Editing a nanobody against a DUF4440 domain-containing protein

The target is a DUF4440 domain-containing protein from Erythrobacteraceae.

Target sequence, possibly a single domain of the protein: MDRAAYEDYVAAFNGRDYDRLGSYYADDVEFILNPAAGLVFHGRQAILDLYIPFHQAVEERVDIVKFADGGDCIFAEVNATFKPRPGKNQSVIELPHGKVLKVNTFAIYDLDSDGRFNRIRACSYSRHYEDAE

Starting nanobody, numbered sequentially rather than by an antibody scheme: EVQLQESGGGLVQAGGSLRLSCAASGSLLYIIGMGWYRQAPGKQREVVAVINSGGSTNYVDSVKGRFTISRDNAKNTVYLQMNSLKPEDTAVYYCNVYSLPLLGFEEWGKGTLVTVSS

Backbone model:
Amino acid sequence: MDRAAYEDYVAAFNGRDYDRLGSYYADDVEFILNPAAGLVFHGRQAILDLYIPFHQAVEERVDIVKFADGGDCIFAEVNATFKPRPGKNQSVIELPHGKVLKVNTFAIYDLDSDGRFNRIRACSYSRHYEDAE
Amino acid sequence: EVQLQESGGGLVQAGGSLRLSCAASGSLLYIIGMGWYRQAPGKQREVVAVINSGGSTNYVDSVKGRFTISRDNAKNTVYLQMNSLKPEDTAVYYCNVYSLPLLGFEEWGKGTLVTVSS
Repeated sequence: MDRAAYEDYVAAFNGRDYDRLGSYYADDVEFILNPAAGLVFHGRQAILDLYIPFHQAVEERVDIVKFADGGDCIFAEVNATFKPRPGKNQSVIELPHGKVLKVNTFAIYDLDSDGRFNRIRACSYSRHYEDAE
Repeated sequence: EVQLQESGGGLVQAGGSLRLSCAASGSLLYIIGMGWYRQAPGKQREVVAVINSGGSTNYVDSVKGRFTISRDNAKNTVYLQMNSLKPEDTAVYYCNVYSLPLLGFEEWGKGTLVTVSS
């Protein structure tokens, strides 16, 4: 997968285009947060079910910092910015008043034979609050 | 900051039961998983059970059929029902949470001691 395809995937995420976003996942994709504990979300719909209700309450924007094509995988460093939507602080997340949360995250995406993500591993490297505007 | 309040530990006879609970509060960051770990004296901390936001569970083999993890989403609370307790279950039990904004990061409680006497 080249950088342009990964940029389209991120654009689908930022644009809340869940049909286009979902087209990048294999049917049996695994989203792995802690493999030793077995904290895994299995399947395309399980990933979408995390994000769809979250984004009803939270503005999230992902920006690509680094990208590398490993052939059968991709490596990405991203920055994610989180802000509660108006009136939605303390609904599903709670941030300090007037702040946004910024999170720097590393992710590895394994590809199946159709070029879809079949395994996603991600770990946040750092986080901090910034003033909103 | 997430604050974790554990309760339900104590001394129990072998074959007995305990119910642990852990409530998450404070600056919540969209909790997508909760779990229990334990650390016996001189051993590494090990996973006991985890439950994700969809209700899917996972257990270490040594507790399957004896322990049950559950959660109350409205209270951001995870429970561990421990039945048929054995002396080898003696450990400090820790709860943790996983959040969507902080992938791979874990927020931990201070632990609650469970002692199972023979």

All structures and changes in binding described here are computed predictions, not measurements.

What happens when the starting template receives G33K and L100F? The binder's G33, in CDR1, grazes target L39, while L100, in CDR3, rests against target Y51 and F54. The pair is predicted to be strongly deleterious. No reliable pose emerges, so contacts cannot explain why, though either larger side chain might crowd the interface.

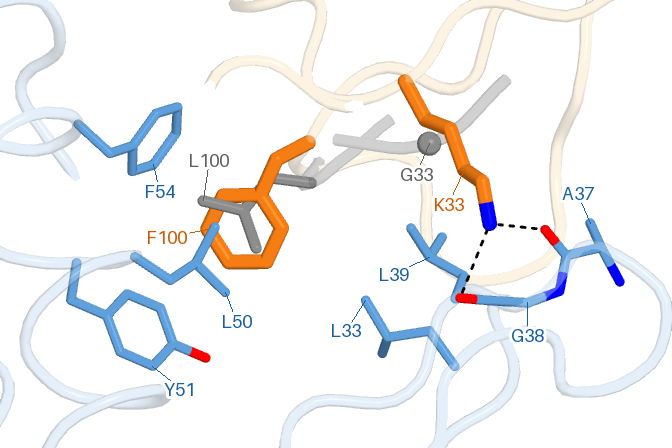
G33K and L100F near target L39, Y51 and F54, with old side chains gray, new ones orange and target residues blue. Only one of the repeated predictions is pictured each time, with dashes for its possible hydrogen bonds; only those that persist from model to model count as bonds in the text.

How does L100M fare together with G104F? Binder L100 sits against target Y51 and F54, and G104, also in CDR3, skims target L33, A122 and C123. This variant is a much poorer predicted binder. The methionine adds target L50 and the phenylalanine meets target L33, A122 and S124, but binder Y30 trades its hydrogen bonds with the target backbone at L50 and V92 for one at P53. Gains in CDR3 may come at CDR1's expense, though neither edit can be singled out.

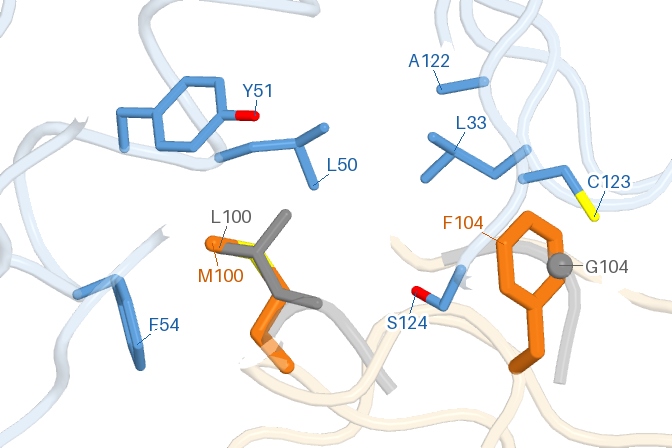
L100M and G104F with target L33, L50, Y51, F54, A122 and S124.

What does G26Q do in CDR1, where the glycine only brushes target E94? It is predicted to be deleterious. The glutamine makes just a glancing contact with target S91, while binder Y30 loses its hydrogen bonds to target L50 and V92. Glycine may permit a loop shape that positions Y30.

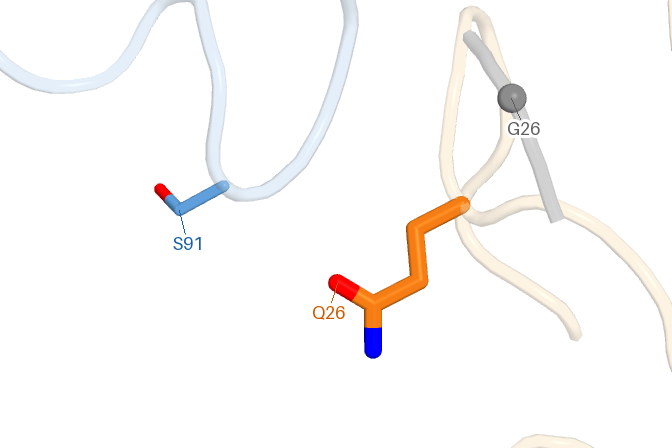
G26Q near target S91, with the old binder laid onto the new pose.

And L28F, at a CDR1 leucine lying loosely beside target V92, I93 and E94? The result is a poorer predicted binder. The ring engages those residues no more closely, and CDR3 loses contacts, including the hydrogen bond from binder E106 to target N34. The extra bulk seems to disturb the fit without adding packing.

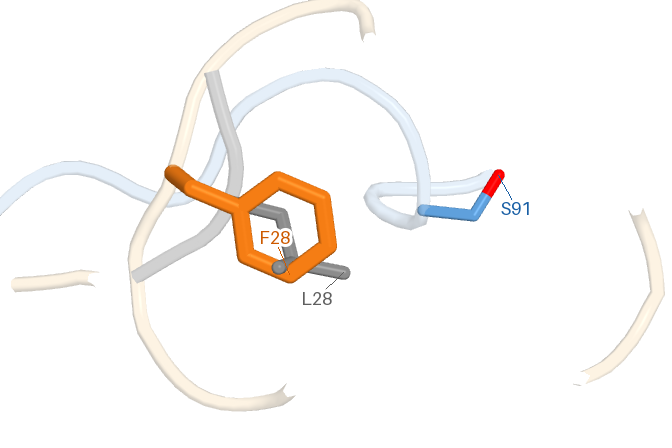
L28F shown with target S91.

What follows from P101L, where the CDR3 proline lies against target F54 and F82? The edit is predicted to be deleterious. Leucine keeps those partners and also reaches target I93 and L101, yet binder Y30 loses its hydrogen bonds and binder L103 leaves target F31. Proline's restraint on the backbone may matter more than a longer reach.

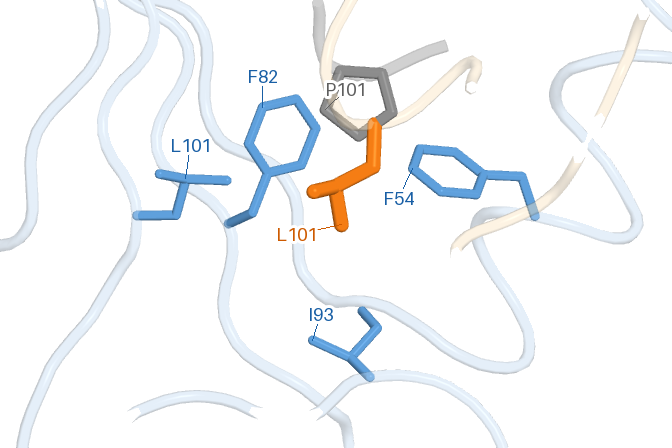
P101L among target F54, F82, I93 and L101.

How does the template respond to S56E, at a CDR2 serine with no lasting target contact? This edit is predicted to be beneficial, and the variant becomes the template. Glutamate hydrogen-bonds to both the backbone and side chain of target H42, probably because it spans a gap that serine cannot. The pose also shifts: binder P101 moves from target F54 and F82 to F31 and L33, and binder L100 picks up target L50.

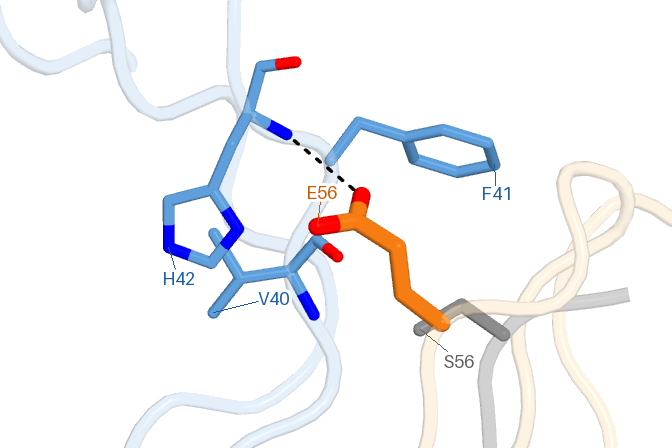
S56E beside target V40, F41 and H42.

What about L28G with L102P? In the new template, binder L28 leans on target I93, and L102, in CDR3, on target A80 and T105. Together the edits give a poorer predicted binder. In a shifted pose, the glycine only skims target Q90 and V92 through E94, the proline sits against target V103, S124 and R127, and binder framework residue Y37 loses a hydrogen bond to target N34. Both edits alter backbone freedom, which may reshape the loops.

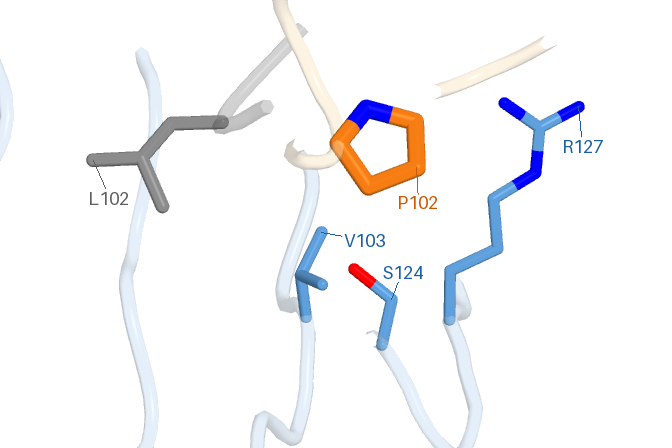
L102P near target V103, S124 and R127, with the old binder laid onto the new pose.

What does L102P do alone, replacing the leucine that meets target A80 and T105? It is predicted to be strongly deleterious. The proline scarcely reaches target S124, binder I32 leaves target F41, and binder Y37 again loses target N34. Proline lacks a backbone NH and restricts the chain's angles, which may not suit this point in the loop. The accompanying L28G appears to soften that cost in the previous variant.

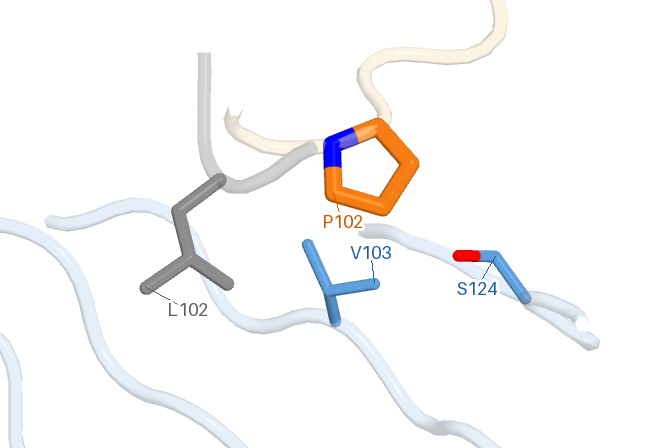
L102P near target V103 and S124, with the old binder superposed on the new pose.

How do G54S and L102A work together? Binder G54, in CDR2, grazes target F41, and L102 contacts target A80 and T105. The variant is a better predicted binder, so both edits join S56E in the template. Serine now rests on target F41, while alanine lightly touches target E60, A80, F82, V103 and T105. The gain could come from the added CDR2 contact, from less bulk in CDR3, or from both.

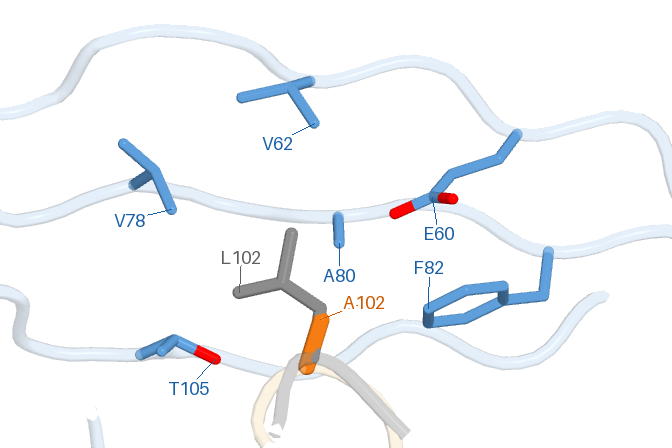
L102A with target E60, A80, F82 and T105.

What is the effect of P101Q, now that this proline nestles against target F31, L33 and A122? It is predicted to be highly deleterious. The pose shifts, glutamine lies on target F54 and F82, and binder Y30, Y37 and E56 lose hydrogen bonds. Since both a nonpolar and a polar replacement fall short, proline's shape is probably what counts.

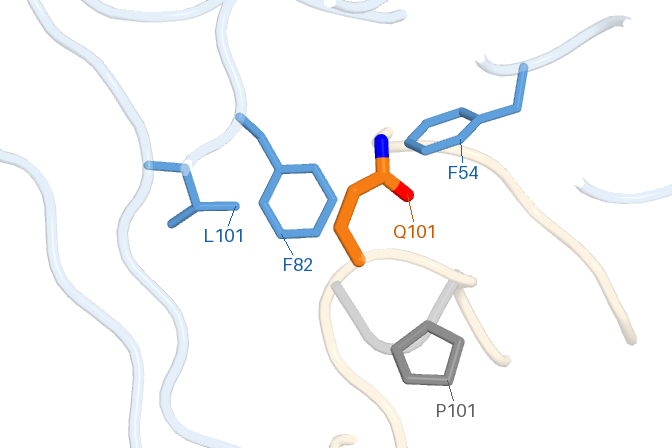
P101Q near target F54, F82 and L101, with the old binder laid onto the new pose.

What comes of F105E, at a CDR3 phenylalanine that only brushes target R127? It yields a poorer predicted binder. Despite their opposite charges, the glutamate and arginine remain in marginal contact. The binder shifts, and its Y30 and Y37 lose their hydrogen bonds to target L50 and N34. The local contacts do not explain that movement.

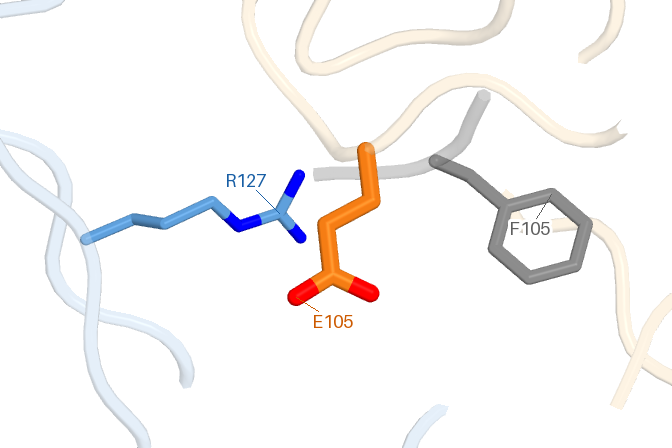
F105E near target R127, with the old binder superposed on the new pose.

How does Y30F fare? This CDR1 tyrosine hydrogen-bonds to the backbone of target L50 and lies against target F54 and V92. Removing its hydroxyl is predicted to be strongly deleterious. Phenylalanine keeps target F54 and V92 and adds P53 and A57, but its side chain cannot form the hydrogen bond, and the pose moves. The hydroxyl likely fixes the ring's position on an otherwise nonpolar patch.

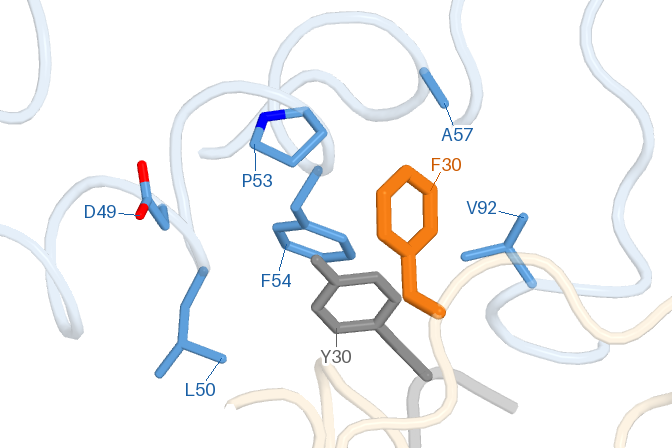
Y30F among target L50, P53, F54, A57 and V92.

What does A102P do, where the alanine lightly touches target E60, A80, F82, V103 and T105? The variant is a far poorer predicted binder. Proline merely grazes target S124 in a shifted pose, and binder S27, I32 and Y37 lose target E94, L33 and N34, respectively. Proline is costly whether it replaces leucine or alanine, which points to the backbone more than to size.

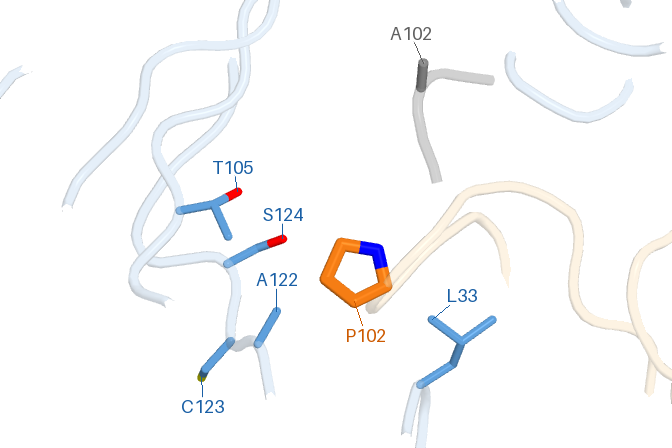
A102P near target L33, T105, A122 and S124, with the old binder laid onto the new pose.

And G33Y, at the CDR1 glycine that now skims target L33 and L39? A large deleterious effect is predicted. As with the variant containing G33K, the binder cannot be placed with confidence, so there are no new contacts to read. A plausible inference is that this position has no room for a large side chain.

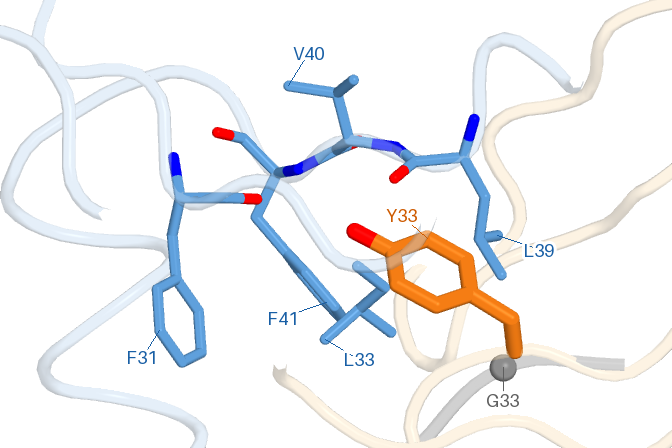
G33Y near target L33, L39 and F41, with the variant laid onto the template's pose.

What happens when L28G accompanies A102P? Both binder residues make only light contacts, L28 with a patch including target V92 through L95, and A102 around target A80 and T105. The combination is a much poorer predicted binder. Glycine forms a backbone hydrogen bond with target S91 and proline meets target V103, S124 and R127, but the shifted binder loses its Y37 and N58 hydrogen bonds to target N34 and A37. In this template, L28G apparently cannot offset the proline.

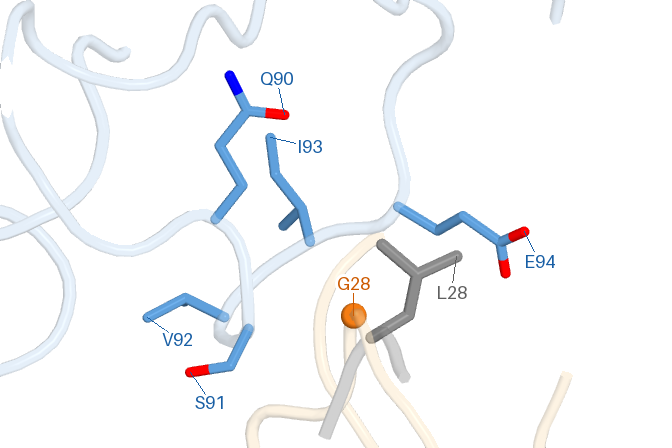
L28G beside target Q90 through E94, with the old binder superposed on the new pose.

How does L100V compare with the leucine, which lies against target L50, Y51 and F54? It is predicted to be strongly deleterious. Valine retains only target F54, the pose shifts, and binder S54 leaves target F41. The shorter side chain, branched close to the backbone, probably cannot match leucine's fit along this target helix.

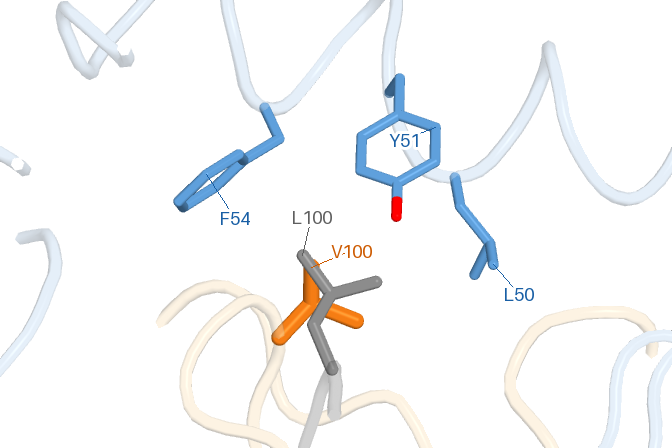
L100V facing target L50, Y51 and F54.

What about L100M alone, at the same leucine against target L50, Y51 and F54? This is a far poorer predicted binder. Methionine keeps all those partners, although binder Y37 loses target N34 and binder P101 loses target A122. The contacts do not readily explain so large a drop, but leucine's particular shape may matter. This edit could also account for the earlier result with G104F, whose own effect remains unknown.

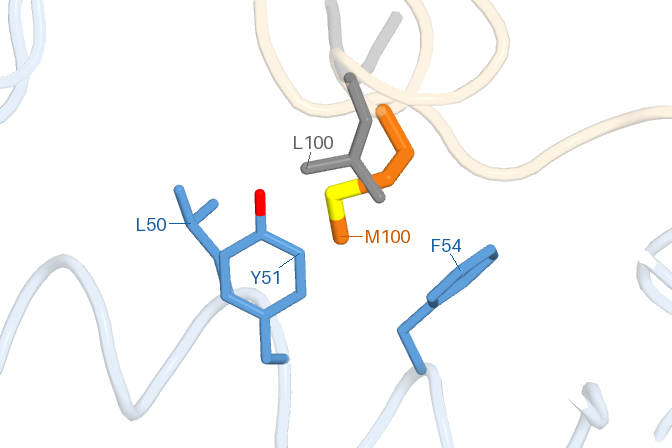
L100M facing target L50, Y51 and F54.

The best design overall carries G54S, S56E and L102A, and is a better predicted binder than the start, with a confidently modelled interface.

Its sequence is: EVQLQESGGGLVQAGGSLRLSCAASGSLLYIIGMGWYRQAPGKQREVVAVINSSGETNYVDSVKGRFTISRDNAKNTVYLQMNSLKPEDTAVYYCNVYSLPALGFEEWGKGTLVTVSS

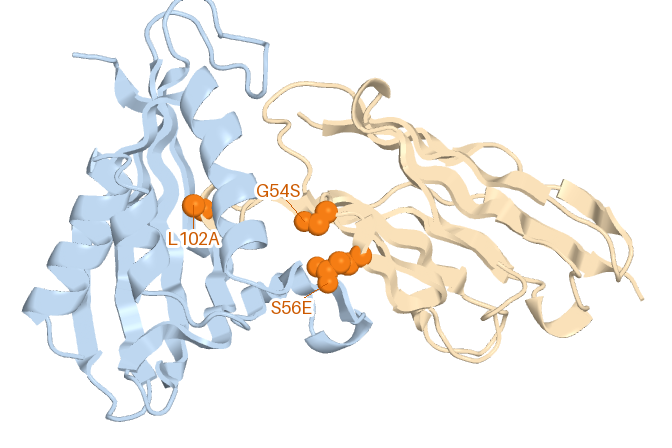
The final complex, with the target pale blue, the binder pale orange and side chains that differ from the start as orange spheres.

Against this target, the predictions favor a closely fitted nonpolar core supported by hydrogen bonds. In CDR1, they favor tyrosine at 30, with its ring on target F54 and V92 and its hydroxyl available to the backbone of target L50, and glycine at 33, beside an I32 that covers target L33, F41 and L50. In CDR3, they favor leucine at 100 against target L50, Y51 and F54, and proline at 101 against target F31, L33 and A122. Alanine is accommodated at 102, and binder L103 covers target F54 and F82.

In CDR2, the predictions favor glutamate at 56 reaching target H42, the only edit predicted to be beneficial in isolation. Serine at 54 meets target F41, though its benefit cannot be separated from that of L102A. Binder N52 and N58 hydrogen-bond to the target backbone at V40 and A37, and binder Y37 and Y98 to target N34. These positions are untested by edits, but loss of the Y37 bond repeatedly accompanies poorer predicted binding.

The predictions disfavor large side chains at binder position 33, proline at 102, removal of the Y30 hydroxyl and the replacements tried for L100 and P101, as well as G26Q, L28F and F105E. An edit that adds contacts locally can still lower predicted binding, so judge it also by whether the hydrogen bonds elsewhere in the interface survive.